The target is a DUF3906 domain-containing protein from Paenibacillus, possibly one domain of it: MEMSSVYLYRLEAATASHTLDCVVVASSEEEAFAQAEVLMDKGMMGMEWNELSIVEKKRISKGAGYVFVKKLP

The starting design is a 76-residue minibinder: SEVEEFDVGNYTIKIITEGKRKILKVFDEDDNEVDVDFKLEEKESEDGIRKIYVITLPSGAIIVVDLNTRTVVLLQ

The two are predicted to dock like this:
Amino acid sequence: MEMSSVYLYRLEAATASHTLDCVVVASSEEEAFAQAEVLMDKGMMGMEWNELSIVEKKRISKGAGYVFVKKLP
Amino acid sequence: SEVEEFDVGNYTIKIITEGKRKILKVFDEDDNEVDVDFKLEEKESEDGIRKIYVITLPSGAIIVVDLNTRTVVLLQ
């Protein structure tokens, strides 16, 4: 049995009123979707989402992380 | 479900939409899934938002898929 790699996944989702990113740790895309859906169900206060897209996948190692660029007002 | 395909070198990049889920996968010439890192980058330009996947192969080579022009480049 081979040990699975573990990844950081960033998923994008949209609701009627919000666009959001969800970052999860998982060993497969199926796990990433499942984990993100659980987190969103808990955190969205009953809002529905339409599409959940994995937009970034990277191997976990020391120094791995995300940079989010936001425009100033 | 929808699948967009791009061929470059000995690789096939598939962008798969099934139901509410969308994912990128890479396959080699034997149809085996390749373990890659990737990122969808969005960049502003004069003509709007450009969307580009930047994919890192296990060898360290880079595949760039431009979703606006529907082109693909392998950088080795």
């Amino acid at each position: 049995m081979e040990m699975s790699s573990v990844y950081l996944y960033r998923l994008e989702a949209a609701t009627a009123s919000h666009t959001l990113d969800c970052v999860v740790v998982a060993s497969s895309e199926e796990e990433a979707f499942a984990q993100a859906e659980v987190l969103m169900d808990k955190g969205m206060m009953g809002m529905e989402w339409n599409e959940l897209s994995i937009v970034e996948k990277k191997r976990i190692s020391k120094g791995a992380g995300y940079v989010f660029v936001k425009k100033l007002p | 479900s929808e699948v967009e395909e791009f061929d470059v070198g000995n690789y096939t990049i598939k962008i798969i939409t099934e139901g509410k889920r969308k994912i990128l996968k890479v396959f080699d010439e034997d149809d085996n899934e390749v373990d890659v890192d990737f990122k969808l980058e969005e960049k502003e330009s004069e003509d709007g938002i450009r969307k580009i996947y930047v994919i890192t192969l296990p060898s360290g080579a880079i595949i760039v898929v431009d979703l606006n022009t529907r082109t693909v480049v392998l950088l080795q």

The site centres on the target strand from Leu52 to Arg59, where the binder makes backbone hydrogen bonds. Around it lie a helical face bearing Glu29, Phe33 and Glu37, and strand residues Tyr7 and Glu12. All structures and binding effects here are computational predictions; none comes from experiment.

Substitutions are always in the binder, and each variant is compared with the template, the best design so far.

## Variant 1

Problem: Loop residue Lys20 hydrogen-bonds to the target backbone at Trp49 and Leu52, Arg21 rests on target Phe33 and forms a salt bridge with Glu37, and Leu40 pairs with target Val55. What do K20Q, R21V and L40M do?

Solution: A large loss is predicted, with no reliable binding pose. Removing two positive charges near an acidic surface may contribute, but the substitutions cannot be separated.

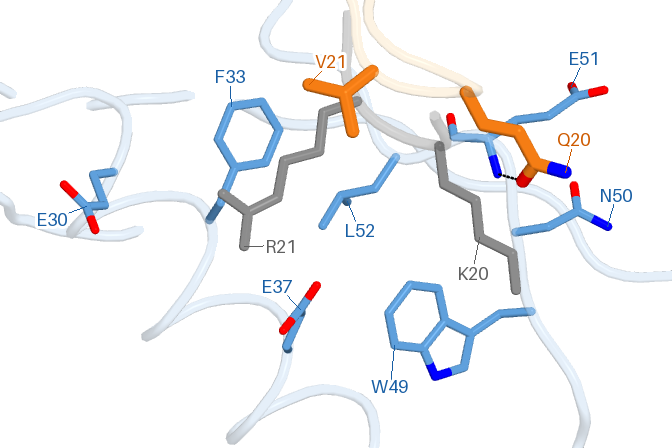
K20Q and R21V near target Phe33, Glu37, Trp49 and Leu52, with old side chains gray, new ones orange and target residues blue. Throughout, dashed lines are the polar contacts of just the one model drawn; only those that persist from model to model count as bonds in the text.

## Variant 2

Problem: Ile49, in the binder's fifth strand, makes no lasting contact with the target. Does I49T matter?

Solution: It is predicted to be severely damaging, and the complex cannot be modelled with confidence. Contacts offer no explanation; perhaps the binder's fold needs the larger, nonpolar side chain.

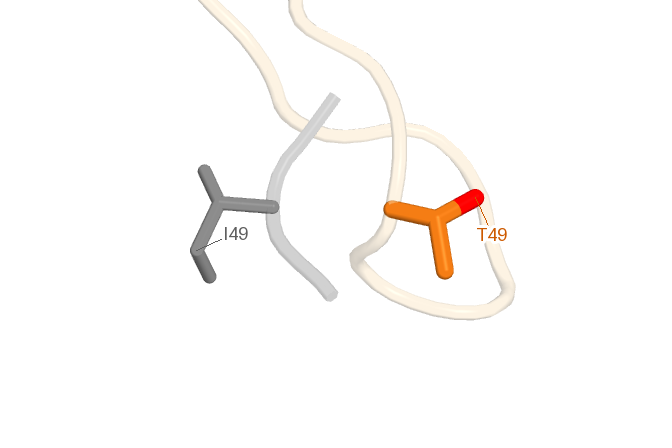
I49T laid onto the template's pose, with no target residue close enough to draw.

## Variant 3

Problem: In the fourth strand, Lys39 lies against target Glu56, and Leu40 meets target Val55 through backbone and packing. How do K39F and L40V fare?

Solution: The pair is predicted to destabilize the complex. Phe39 and Val40 keep the same partners, so the cause is unclear, though the lost charge or the shorter side chain could matter.

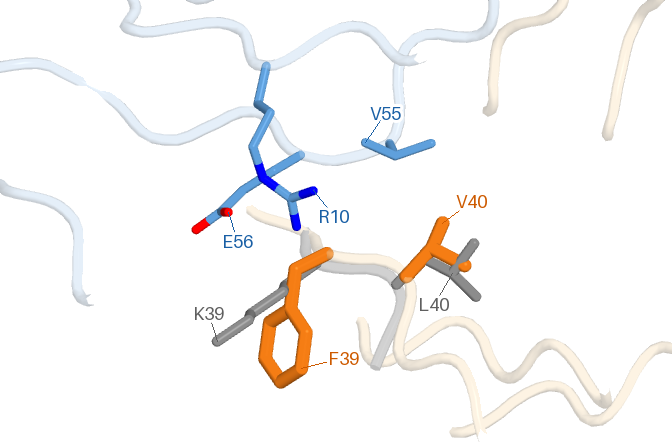
K39F and L40V with target Arg10, Val55 and Glu56.

## Variant 4

Problem: Lys22 lies along target Glu51 and Ser53 while its backbone bonds to Leu52 and Ile54. Val36 grazes target Lys57, and Lys39 meets Glu56. What follows from K22F, V36D and K39N?

Solution: The predicted loss is large, and no convincing pose emerges. Both lysines lay beside target glutamates, so losing their charges is one plausible cause.

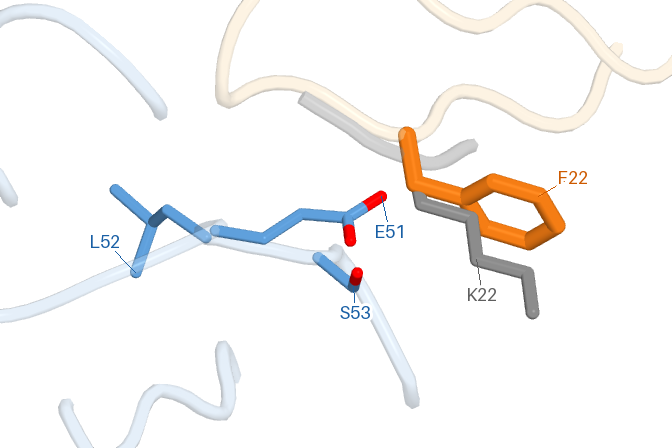
K22F beside target Glu51, Leu52 and Ser53.

## Variant 5

Problem: In the third strand, Arg21 reaches target Phe33 and Glu37, and Lys22 pairs with target Leu52 and Ile54. What about R21E with K22Y?

Solution: These are predicted to be highly damaging, leaving the binder's placement uncertain. Glu21 would probably repel target Glu37, although Tyr22 may share the blame.

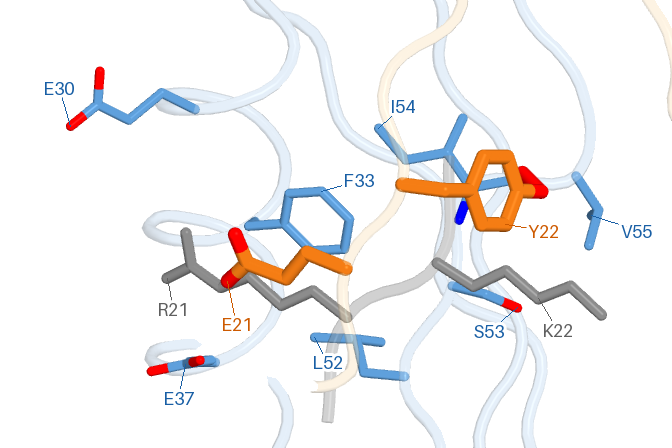
R21E and K22Y near target Phe33, Glu37 and Leu52 to Val55.

## Variant 6

Problem: Lys20 contacts target Trp49, Asn50 and Leu52, Arg21 contacts Phe33 and Glu37, and Leu40 contacts Val55. How does the complex respond to K20A, R21A and L40I?

Solution: It is predicted to be strongly destabilized and has no dependable pose. Alanine offers neither the reach nor the charge of the basic residues, which may matter, but Ile40 is not cleared.

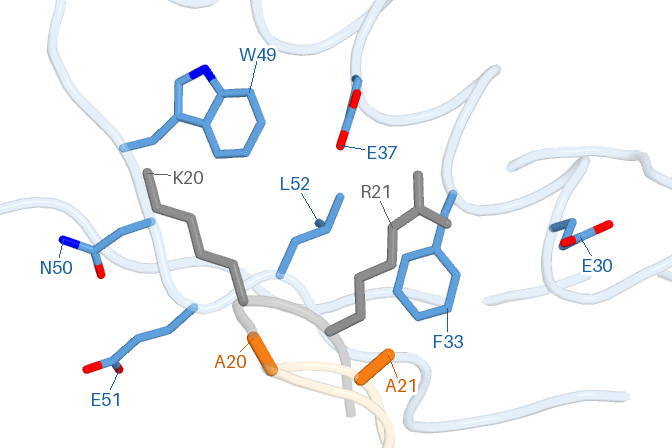
K20A and R21A near target Phe33, Glu37, Trp49 and Asn50.

## Variant 7

Problem: Asp37, in the fourth strand, touches target Lys58 and hydrogen-bonds to the backbone of Arg59. What does D37Q bring?

Solution: A predicted gain, and this variant becomes the template. Gln37 retains both contacts and also lies against target Arg59. Its extra length probably improves packing while the amide preserves hydrogen bonding.

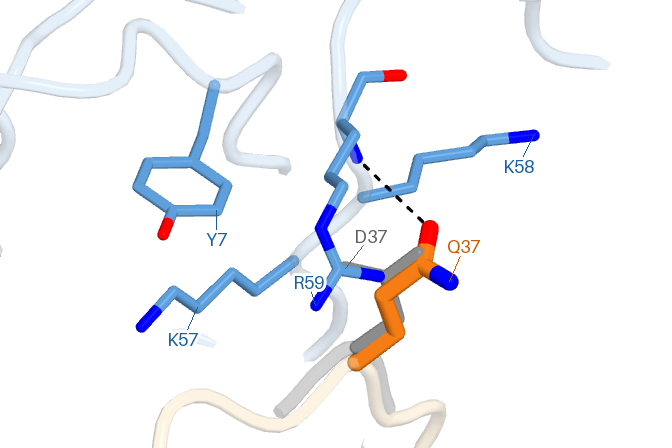
D37Q with target Tyr7, Lys57, Lys58 and Arg59.

## Variant 8

Problem: Ile23 sits against target Glu29, Phe33 and Ile54, while Glu42 is close to target Glu12. What is the effect of I23T and E42R?

Solution: Together they are predicted to be advantageous, and both enter the template. Thr23 keeps Phe33 and Ile54 as partners, Arg42 forms a salt bridge with Glu12, and binder Lys20 gains one with target Glu48. Turning repulsion into attraction is a likely reason, though neither substitution is tested alone.

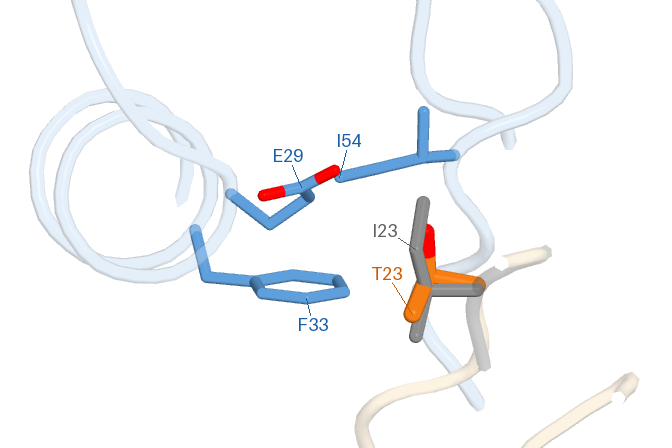
I23T with target Glu29, Phe33 and Ile54.

## Variant 9

Problem: Lys22 runs along target Glu51 to Ile54. Loop residue Asp35 hydrogen-bonds to target Tyr7 and pairs with Arg59, and Phe38 covers target Ile54 to Lys57. How do K22N, D35Y and F38Y compare?

Solution: A large loss is predicted. Asn22 hydrogen-bonds to Glu51 and Ser53, but Tyr35 gives up the salt bridge and the Tyr7 hydrogen bond, Tyr38 loses Glu56, and binder Gln37 no longer packs against Arg59. The new contacts apparently cannot make up the difference.

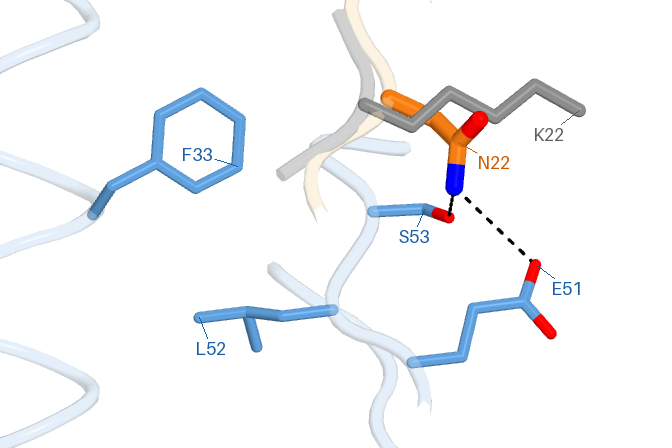
K22N near target Phe33, Glu51, Leu52 and Ser53.

## Variant 10

Problem: Asp35 bonds to target Tyr7 and Arg59. What happens when D35E lengthens it by one carbon?

Solution: The substitution is predicted to be tolerated, without displacing the template. Glu35 keeps the Tyr7 hydrogen bond and moves its salt bridge to target Lys57. With two basic partners available, either acid seems to fit.

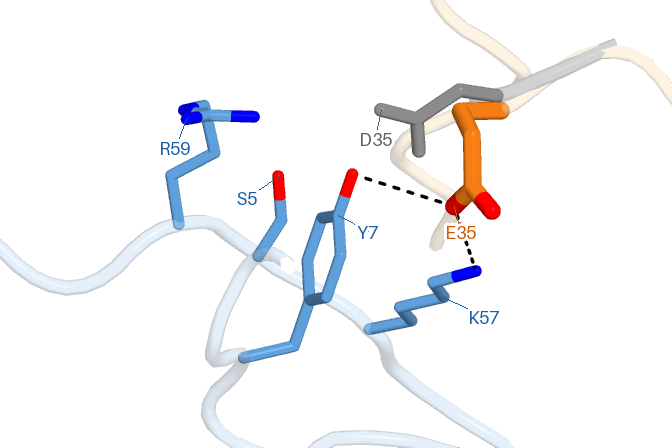
D35E with target Tyr7, Lys57 and Arg59.

## Variant 11

Problem: Arg21 touches target Phe33 and pairs with Glu37. What does R21V do on its own?

Solution: It is predicted to be damaging. Val21 still touches Phe33, but the salt bridge disappears. Binder Lys20 also loses its bonds to target Glu48 and Trp49, and Lys22 its contact with Glu51. The arginine probably anchors this whole stretch.

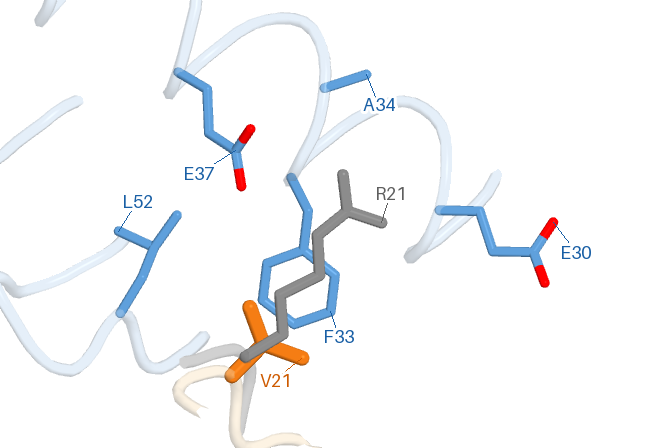
R21V with target Glu30, Phe33, Ala34 and Glu37.

## Variant 12

Problem: Lys39 rests against target Glu56, whereas Lys51, in the fifth strand, has no persistent partner. What comes of K39Y and K51A?

Solution: No appreciable change is predicted, so the template stays. Tyr39 takes over the Glu56 contact, and Ala51 remains out of touch. Position 39 seems not to need a charge, which hints that L40V mattered in variant 3.

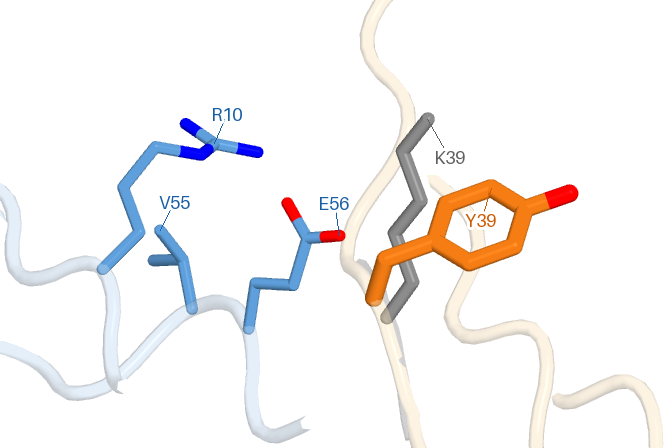
K39Y with target Arg10, Val55 and Glu56.

## Variant 13

Problem: Arg21 engages target Phe33 and Glu37, Phe38 spans target Ile54 to Lys57, and Lys39 meets Glu56. What results from R21V, F38R and K39Q?

Solution: They are predicted to destabilize the complex greatly, and no trustworthy pose remains. R21V alone costs less, so the others probably add harm. A charged arginine replacing the broadly packed phenyl ring is the likelier suspect.

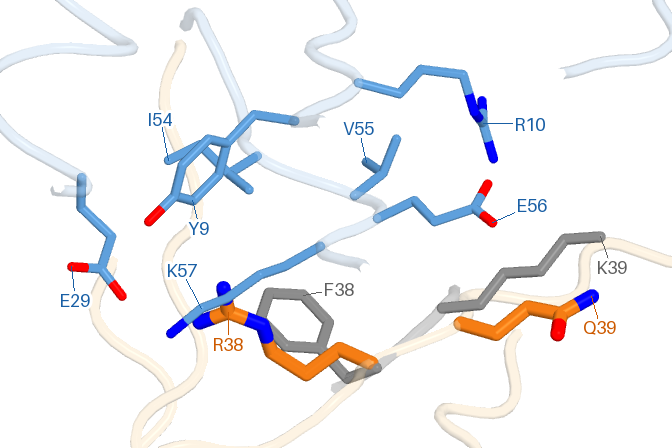
F38R and K39Q laid onto the template's pose, near target Ile54 to Lys57.

## Variant 14

Problem: Leu24, in the third strand, only brushes target Glu29. What does L24P do here?

Solution: It is predicted to be tolerated, and the template is unchanged. Pro24 grazes target Ile54, while binder Tyr53 gains a hydrogen bond to that residue's backbone and Lys20 touches target Asn50. Proline often disrupts strands, but these contacts may offset any cost.

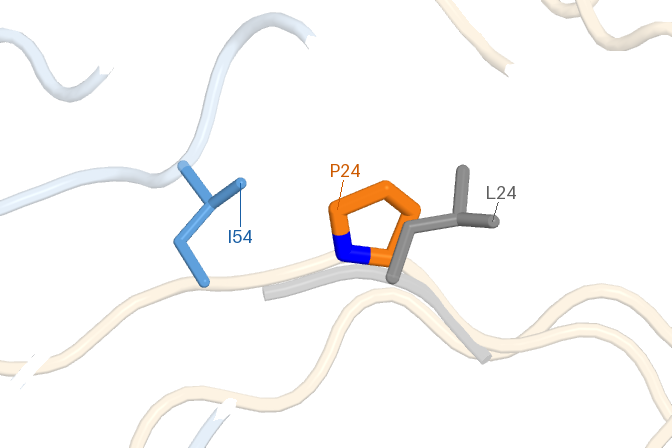
L24P beside target Ile54.

## Variant 15

Problem: Ile15 and Ile52, in the binder's second and fifth strands, make no regular target contact, and Lys39 meets target Glu56. How do I15V, K39Y and I52T fare?

Solution: The prediction is essentially neutral, and none is kept. Tyr39 again lies against Glu56, while Val15 and Thr52 stay clear of the interface. Given variant 2, isoleucines away from the target evidently differ in sensitivity.

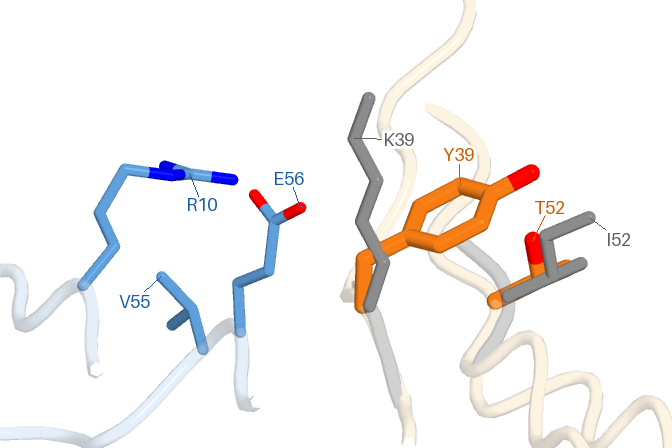
K39Y and I52T, with target Arg10, Val55 and Glu56.

## Variant 16

Problem: Leu24 has just a glancing contact with target Glu29. What about L24H?

Solution: This brings a predicted loss. His24 touches Glu29 just as lightly, and binder Lys20 and Arg21 even gain contacts with target Trp49 and Glu30, respectively. The interface does not explain the result; a polar ring may suit the binder's own packing less than leucine or proline.

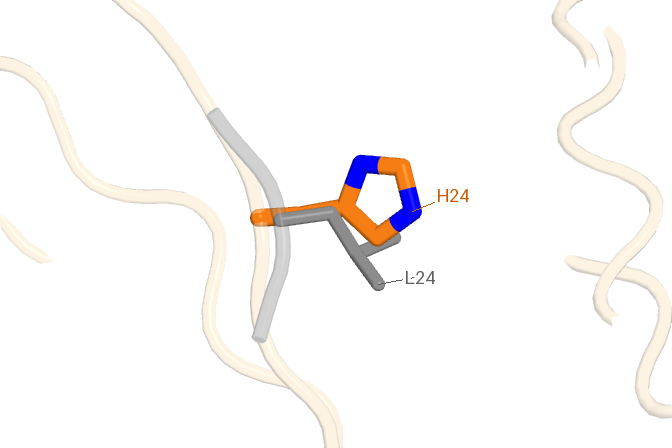
L24H, with no target residue near enough to draw.

## Variant 17

Problem: Lys20 bonds to target Glu48, Trp49 and Leu52, Lys25 skims target Glu29, and Gln37 contacts target Lys58 and Arg59. What do K20A, K25A and Q37L do?

Solution: The set is predicted to be very damaging, with the binding pose in doubt. Ala20 cannot form a salt bridge, nor can the Leu37 side chain hydrogen-bond, so polar contacts may fail at both ends of the site.

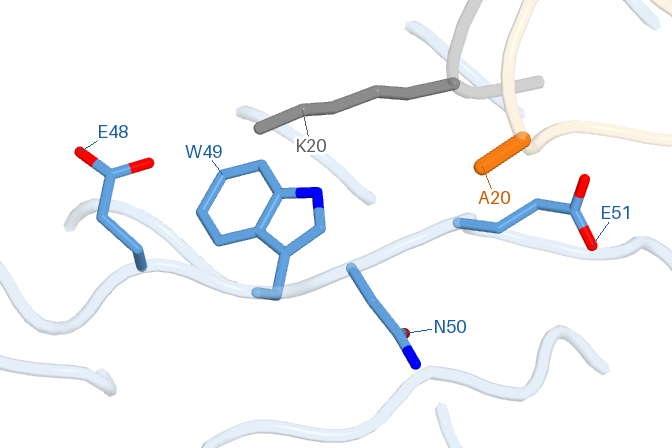
K20A laid onto the template's pose, near target Glu48 to Glu51.

## Variant 18

Problem: Thr17, in the second strand, lightly touches target Glu51, and Lys39 lies against target Glu56. What is the effect of T17S with K39Y?

Solution: The pair is predicted to be tolerated but is not carried forward. Ser17 and Tyr39 reproduce the old contacts, which probably explains the lack of change.

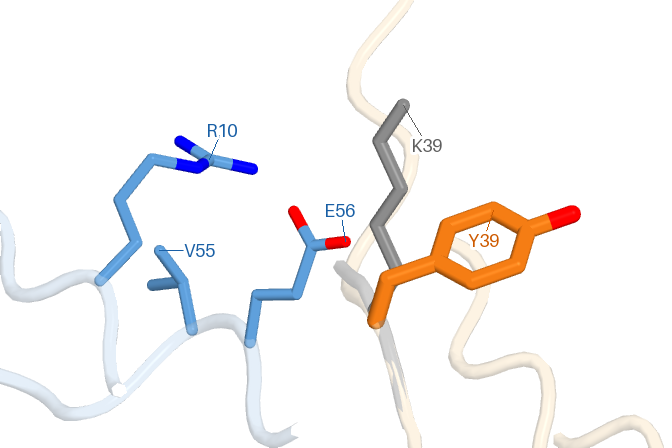
K39Y near target Arg10, Val55 and Glu56.

## Variant 19

Problem: Thr17 grazes target Glu51, while Asp7 in the first strand and Glu18 in a loop have no stable target contacts. What follows from D7T, T17S and E18D?

Solution: They are predicted to stabilize the complex, and all three are kept. Ser17 and the backbone of binder Gly19 hydrogen-bond to Glu51, Asp18 brushes it, and Thr7 stays apart. Binder Glu44 gains a salt bridge with target Lys71, while Lys20 releases Glu48 and Trp49. T17S made no such bond in variant 18, so the loop may shift with help from the other substitutions.

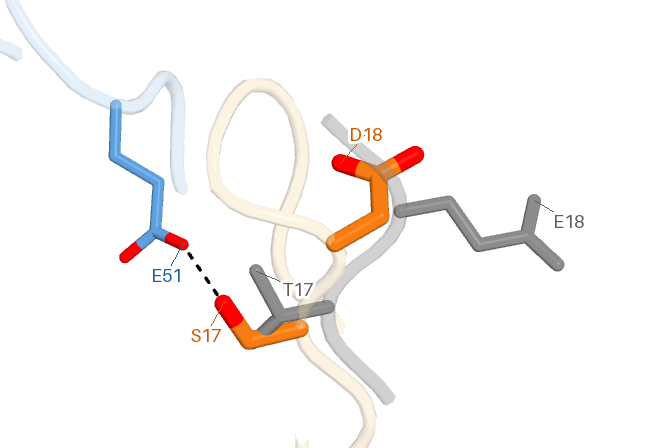
T17S and E18D beside target Glu51.

## The resulting design

Variant 19 is the best overall, carrying D7T, T17S, E18D, I23T, D37Q and E42R. Its interface is modelled with confidence, and its predicted gain over the start is large.

Its sequence is: SEVEEFTVGNYTIKIISDGKRKTLKVFDEDDNEVDVQFKLERKESEDGIRKIYVITLPSGAIIVVDLNTRTVVLLQ

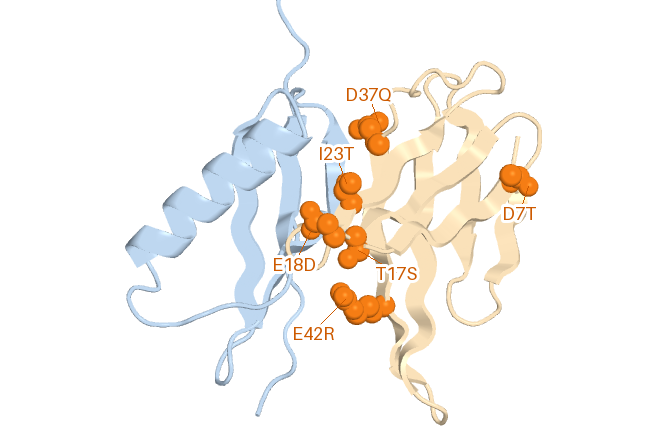
The final complex, with the target pale blue, the binder pale orange and side chains that differ from the start as orange spheres.

## What the target wants

The predictions favor backbone pairing on both sides of the target's central strand: binder positions 20 and 22 with Leu52 and Ile54, and positions 38 and 40 with Lys57 and Val55. Lys20, Lys22, Phe38 and Leu40 appear worth keeping, although each was replaced only in combination.

Around this core, they favor complementary charge: Arg21 against target Phe33, Glu30 and Glu37, an acid at 35 for target Tyr7, Lys57 and Arg59, and probably Arg42 for target Glu12. Gln37 suits target Lys58 and Arg59. Small hydroxyl side chains fit at 17 and 23, hydrogen-bonding to target Glu51 and Glu29 in the final model, and position 39 accepts lysine or tyrosine.

The predictions argue against stripping positive charge from positions 20 to 22, placing histidine at 24, or replacing Ile49 with threonine, even though that residue makes no lasting contact with the target.